# Substitutions in a minibinder against an AMP-binding enzyme domain

The binder covers an exposed strand edge, its neighbouring loops and part of a helix on an AMP-binding enzyme C-terminal domain-containing protein from Actinomycetes. All structures and binding outcomes here are computed, and none has been measured.

Target sequence: MIISGGENVYSAEVENALAAHPDIAEVAIVGVPDPRWGETPVAVIVPRASTAPTVEELRSWADGRLASYKRPARVVCVSELPRNASGKVEKHLIRDRLGQGGDQL

Starting binder, 66 residues: SDEEAILRLYRSASPRSREAILAMFNAYEREQAGEVDVEFFFVRPDGKPPIPMPPSWKEVRRRILQ

The two are predicted to dock like this:
């Protein structure tokens, strides 16, 4: 659960809405520190090989499906989601790298 | 260099991972037409630091596709 500006954001709800997009291969929603909101949702997406939505197309998709405070504030495209040996996405690794800026991501 | 690291990543990747790596370049190219603040990173195995999209991305893609 992510708390953004005092609102509860459940990553699974946001992930399910974005994963329905035909051009997204995988998505993970992570909360990162934000000076204005305390914490803000970030969409980490793996694009599908032949096509990929632009961020504008992704936001248009989310606009019809999610309340505004649930929509990711940032989008990060990655070549794959980091996973542990059991296949679970390691969101703590994503959060740590996003919080450290560009020299470690 | 970041360019060489991405090439090594691609060459060692599964067919699915290779597709995702190529899709990164296509997505990045499409975003260059707009003023969008989107970050792009190539994820490496074994906890190695991710590689940001290099300024030379067109050359890297060309070398992959040759």
């Amino acid at each position: 659960m992510i708390i953004s500006g005092g609102e509860n954001v459940y990553s699974a709800e946001v992930e399910n809405a974005l994963a329905a997009h035909p051009d997204i291969a995988e998505v993970a929603i992570v909360g990162v520190p934000d000076p204005r909101w305390g914490e803000t949702p970030v969409a980490v997406i793996v694009p599908r090989a032949s096509t990929a939505p632009t961020v504008e197309e992704l936001r248009s998709w989310a606009d019809g499906r999610l309340a505004s405070y649930k929509r990711p504030a940032r989008v990060v495209c990655v070549s794959e989601l980091p996973r542990n040996a059991s296949g679970k996405v390691e969101k703590h690794l994503i959060r740590d790298r996003l919080g450290q800026g560009g020299d470690q991501l | 260099s970041d360019e060489e690291a991405i090439l090594r990543l691609y060459r060692s990747a599964s067919p699915r991972s290779r597709e995702a790596i190529l899709a990164m370049f296509n997505a990045y190219e499409r975003e260059q037409a707009g003023e969008v603040d989107v970050e792009f990173f190539f994820v490496r195995p074994d906890g190695k630091p991710p590689i940001p999209m290099p300024p030379s991305w067109k050359e890297v893609r060309r070398r992959i596709l040759q």

Each variant is made from the parent, the best design so far, and compared with it. Residues belong to the binder unless marked as the target's.

## A20V + E39Q + F42L

Helix residue A20 and loop residue F42 lie near target S79. Strand residue E39 salt-bridges target R74 and pairs backbones with target V75 and C77. Is this variant predicted to bind better or worse?

Result: Far worse, and it cannot be placed reliably on the target. Losing the charge opposite target R74 is a plausible cause, but no substitution is isolated.

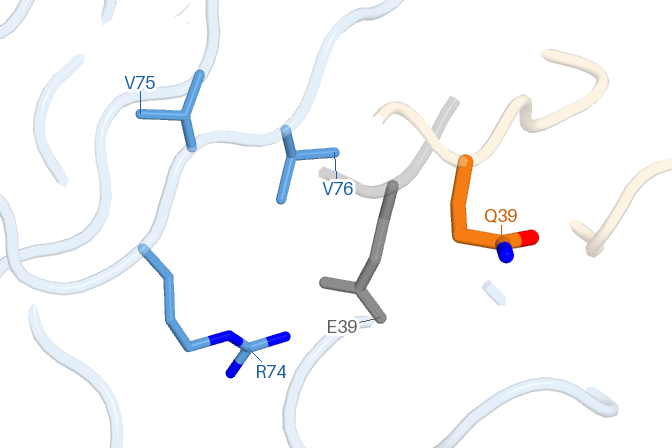
E39Q overlaid on the parent's pose, with the old side chain gray, the new one orange and target R74, V75 and V76 blue. In every panel, a dashed line is a polar contact in that particular model; only those that persist from model to model count as bonds in the text.

## R30L + V43N

Helix residue R30 salt-bridges target E57, and loop residue V43 rests against target V78 and E80. True or false: these substitutions cost predicted binding?

Result: True. L30 has no lasting contact, while N43 hydrogen-bonds to target S79 and E80 but gives up valine's packing. Either loss could be responsible.

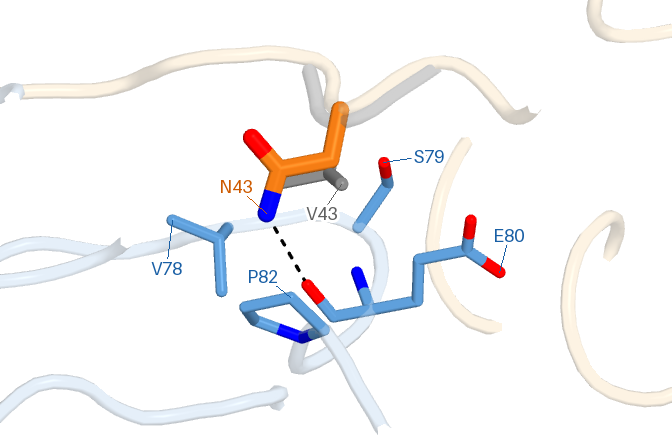
V43N beside target V78, S79, E80 and P82.

## A23D

A23, in the second helix, nestles against target P47 and A49. Would one expect aspartate to bind less well?

Result: No, comparable binding is expected. D23 keeps target A49 while A27 picks up target P47, which may compensate.

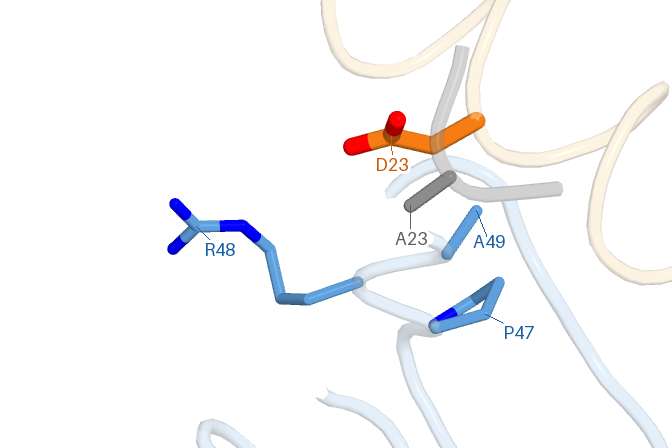
A23D beside target P47, R48 and A49.

## A23S

Serine adds a hydroxyl to the same alanine facing target P47 and A49. Is the modelled interaction likely to be reinforced?

Result: No, it is likely left as is. S23 retains the packing and hydrogen-bonds to the backbone of target R48 and A49, perhaps only repaying the cost of shedding water.

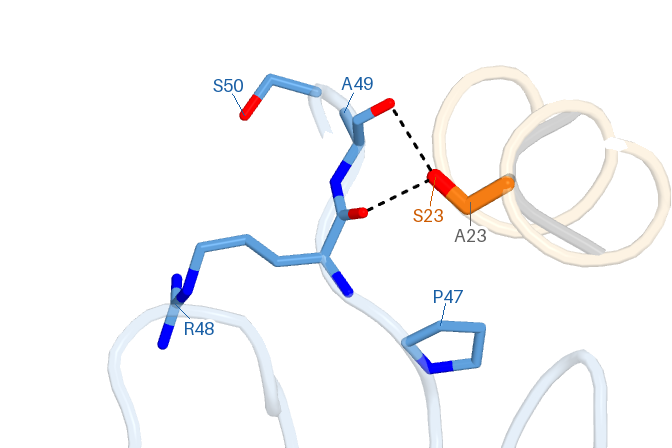
A23S beside target P47 through S50.

## K48H + P49L

Loop residues K48 and P49 make no persistent target contact. Is replacing them estimated to strengthen, weaken or preserve binding?

Result: It preserves predicted binding. Neither replacement engages the target, which probably explains the indifference.

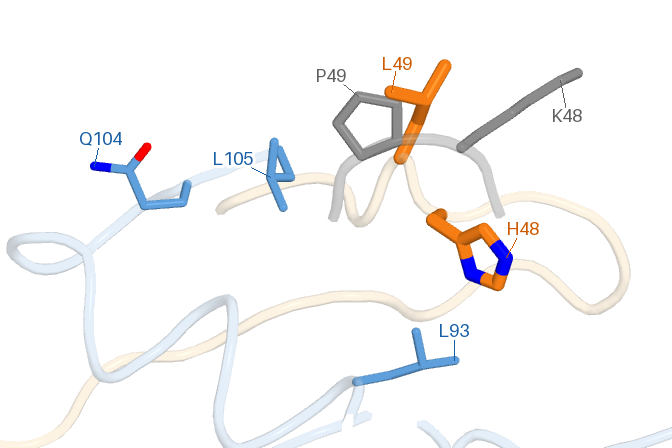
K48H + P49L with target L93, Q104 and L105.

## S17R + V36N

S17, in the second helix, grazes target E80, and loop residue V36 leans on target V55. How does predicted affinity change?

Result: It rises, and this variant becomes the parent. R17 salt-bridges target E26, hydrogen-bonds to the backbone of target S79 and lies against target E80, while N36 disengages. Arginine plausibly suits this acidic patch, though the substitutions share the credit.

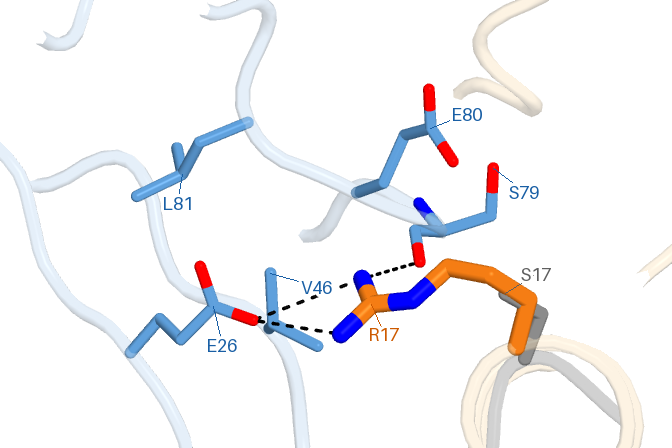
S17R near target E26, S79 and E80.

## D37N + V43E

Loop residue D37 skims target V55 and V75, while V43 sits against target V78 and E80. Is the variant predicted to bind better or worse?

Result: Worse. N37 remains peripheral, and E43 keeps valine's contacts while adding a salt bridge to target R97, so the contacts do not explain the decline. Both polar replacements of V43 occur in poorer variants, hinting at a nonpolar preference.

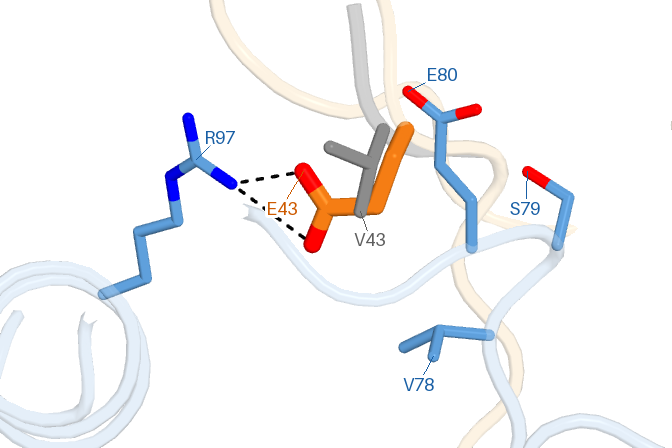
V43E with target V78, S79, E80 and R97.

## R17S + A23G

R17 engages target E26, S79 and E80, and A23 meets target P47 and A49. True or false: shortening both costs predicted binding?

Result: False; it is about the same. S17 hydrogen-bonds to target E80, G23 makes only glancing contact, and A20 settles against target S79. These new contacts may offset the losses, so arginine does not appear indispensable.

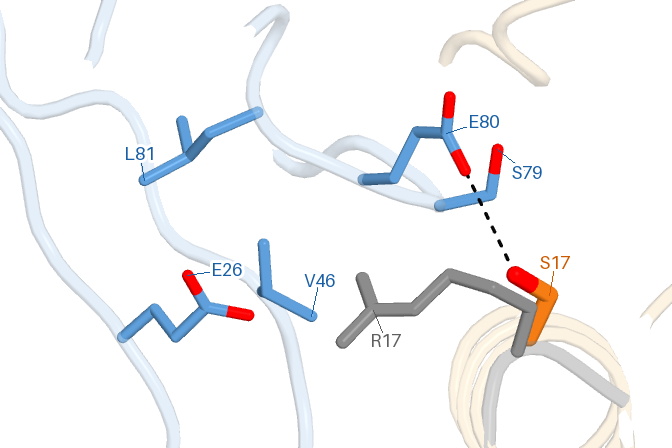
R17S near target E26, S79 and E80.

## R30F + E31W + P49K

In the second helix, R30 bonds to target E57 and the backbone of target A52, and E31 touches target T54. P49 has no regular partner. Would one expect this variant to bind less well?

Result: Yes, weaker binding is expected. W31 reaches target P53, T54, V75 and C77, but F30 only brushes target A52, as K49 does target Q104. Losing arginine's polar bonds may outweigh the added packing, consistent with the R30L variant.

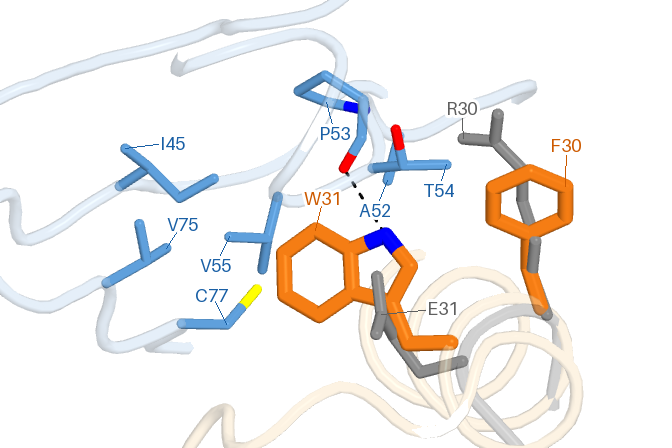
R30F + E31W near target A52, P53, T54, V75 and C77.

## L9I + F41L + S56A

Strand residue F41 covers target V76 and pairs backbones with target C77 and S79. L9, in the first helix, scarcely reaches target S79, and loop residue S56 has no stable contact. Is the modelled interaction likely to be reinforced?

Result: Yes, and this variant becomes the parent. L41 keeps the same contacts, while I9 and A56 stay off the interface. A20, I21 and A23 gain packing against target P47, S79 and S50, respectively. The helix may seat better, but no single substitution can be credited.

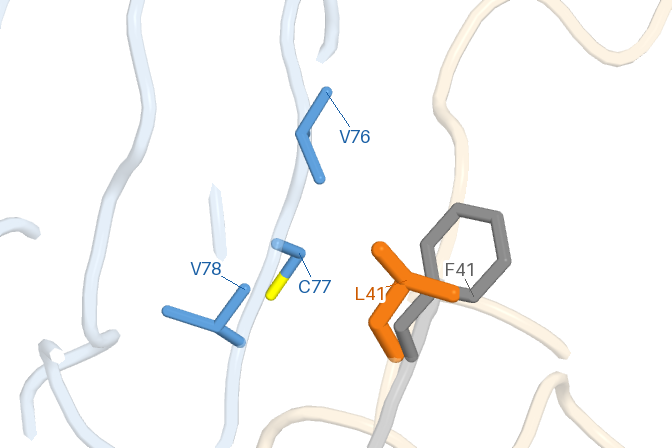
F41L beside target V76, C77 and V78.

## L41F + P50Y

L41 lies over target V76, and loop residue P50 rests on target R97. Are these aromatics estimated to strengthen, weaken or preserve binding?

Result: They greatly weaken predicted binding. Y50 loses target R97, which I51 now touches, and F41 adds target V78 but loses its backbone bond to target S79. Earlier parents tolerate F41, so suspicion falls on losing proline's rigid ring, though both substitutions may contribute.

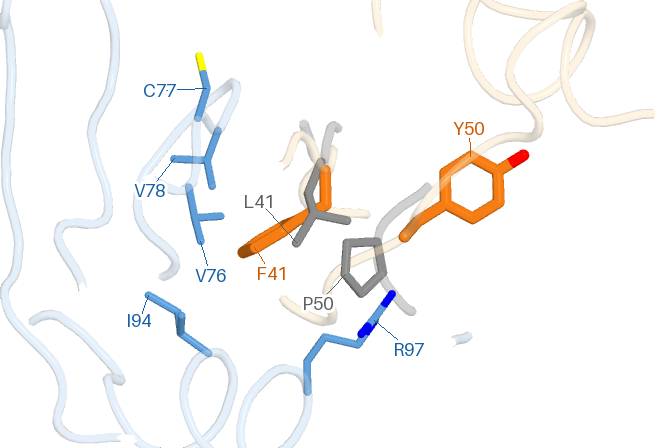
L41F + P50Y with target V76, C77, V78, I94 and R97.

## E39W

E39 pairs with the target strand, touches target V76 and salt-bridges target R74. How does tryptophan change predicted affinity?

Result: It falls. W39 keeps the backbone pairing and reaches target L98 and G101, but cannot form the salt bridge. R17 also loses its bridge to target E80, and P50 leaves target R97. Complementary charge seems more valuable here than bulk, which also fits the E39Q variant.

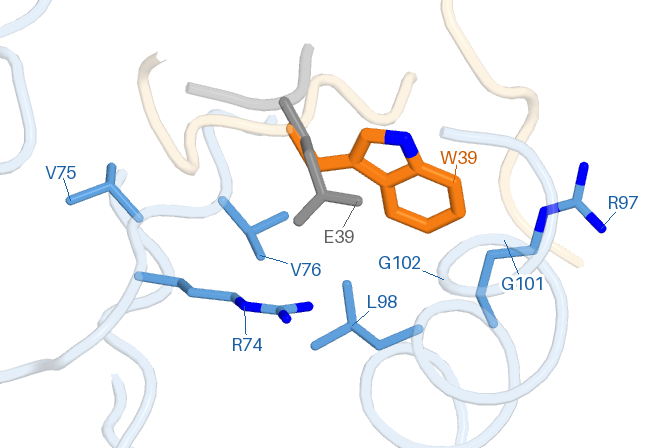
E39W near target R74, V76, L98 and G101.

## R17F + E31T

In this parent, R17 salt-bridges target E80, and E31 contacts target T54. Is the variant predicted to bind better or worse?

Result: Far worse. F17 touches target E80 without pairing its charge, T31 disengages, and I21 loses target S79. Weakening both ends of the helix together may loosen it.

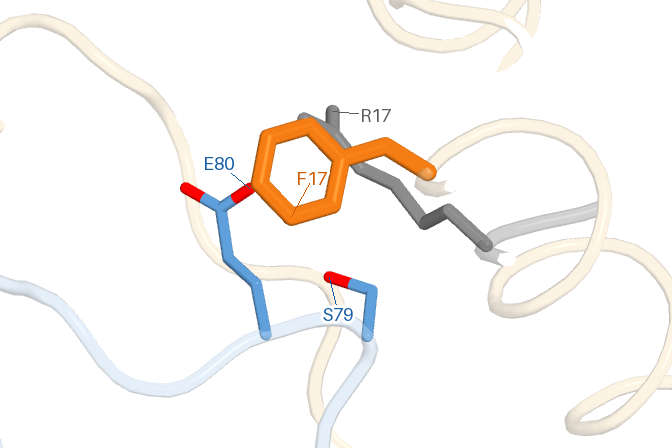
R17F beside target S79 and E80.

## R17A + E19Y + P50K

R17 pairs with target E80, helix residue E19 grazes target R48 and A49, and P50 meets target R97. True or false: these substitutions cost predicted binding?

Result: True, and the loss is large. No trustworthy placement emerges, so the new contacts are unknown. Removing a salt bridge and putting lysine near positively charged target R97 are both possible causes.

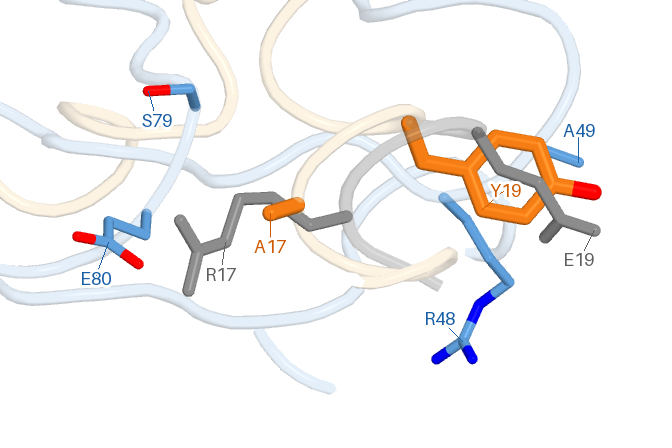
R17A + E19Y overlaid on the parent's pose, with target R48, A49, S79 and E80.

## I64V

I64, in the third helix, lies away from the target. Would one expect the valine variant to bind less well?

Result: No, comparable binding is expected. V64 also stays out of contact, so trimming one carbon probably matters little.

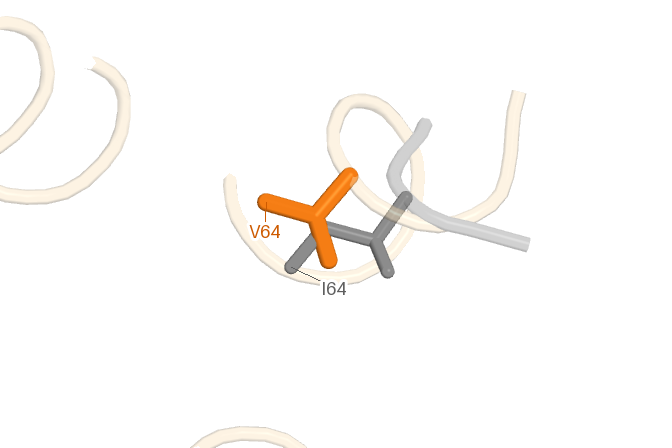
I64V, with no target residue near enough to draw.

## A27S

A27, in the second helix, sits against target loop residue A52. Is serine likely to reinforce the modelled interaction?

Result: Yes, and this variant becomes the parent. S27 hydrogen-bonds to the backbone of target A52. L41 gains target I94 and R97 but loses its backbone bond to target S79, while V43 gains target P82 and M24 leaves target P47. The small hydroxyl probably satisfies an exposed backbone group and adjusts the overall fit.

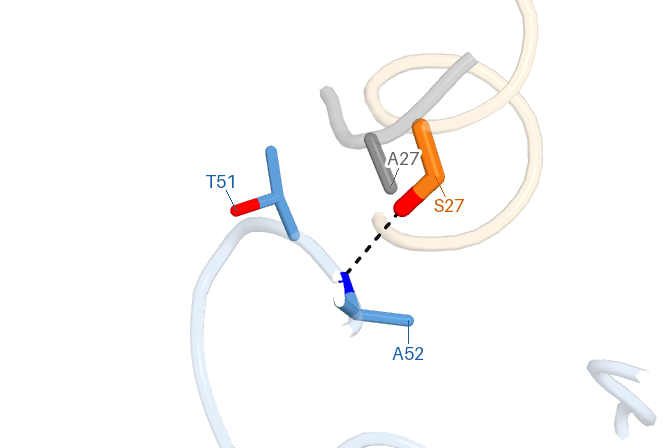
A27S beside target T51 and A52.

## F40L + L41W

On the strand, F40 covers target C77, and L41 touches target V76, I94 and R97. Are these substitutions estimated to strengthen, weaken or preserve binding?

Result: They weaken predicted binding. L40 retains target C77. W41 trades target I94 for target V78 and L98 and regains the backbone bond to target S79. However, V38 loses target T54 and V75, and E39 loses its backbone bond to target V75. Redistributing bulk may lift that end of the strand.

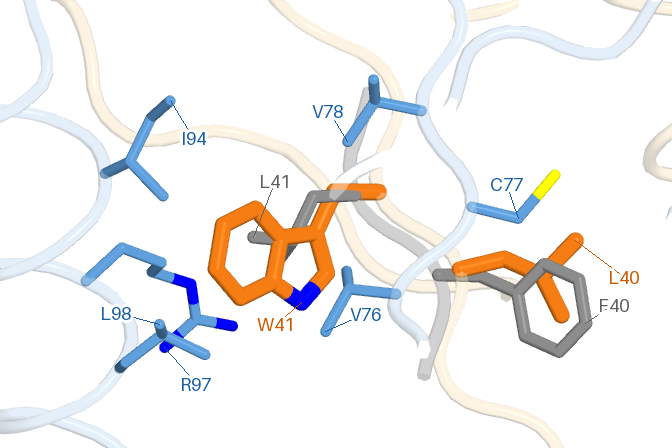
F40L + L41W with target V76, C77, V78, I94, R97 and L98.

## The resulting design

The best design carries L9I + S17R + A27S + V36N + F41L + S56A. Its interface is confidently modelled, and it is predicted to bind far better than the start.

Final sequence: SDEEAILRIYRSASPRRREAILAMFNSYEREQAGENDVEFLFVRPDGKPPIPMPPAWKEVRRRILQ

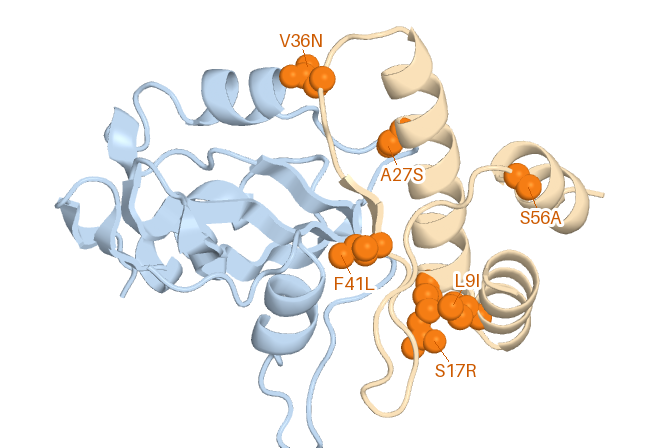
The final complex, with the target pale blue, the binder pale orange and side chains that differ from the start as orange spheres.

## What this target wants

The predictions favor a binder strand paired with target V75 and C77, with glutamate at 39 opposite target R74. Nonpolar M24, F40, L41 and V43 cover the target strand, and P50 meets target R97. Along the helix, they favor serine at 27 for the backbone of target A52, arginine at 30 for the same loop, and a hydrogen-bond donor at 17 near target E80. Position 23 tolerates several small residues, and the substitutions H48, L49 and V64 appear neutral.

The predictions argue against removing the charge at 39, putting large aromatics at 41, making 43 polar, making 17 or 30 hydrophobic, or replacing P50. The preferences at 27 and 39 rest on single substitutions, while the other preferences are inferred from combinations. Extra contacts seem to help little when they displace existing salt bridges or backbone pairing.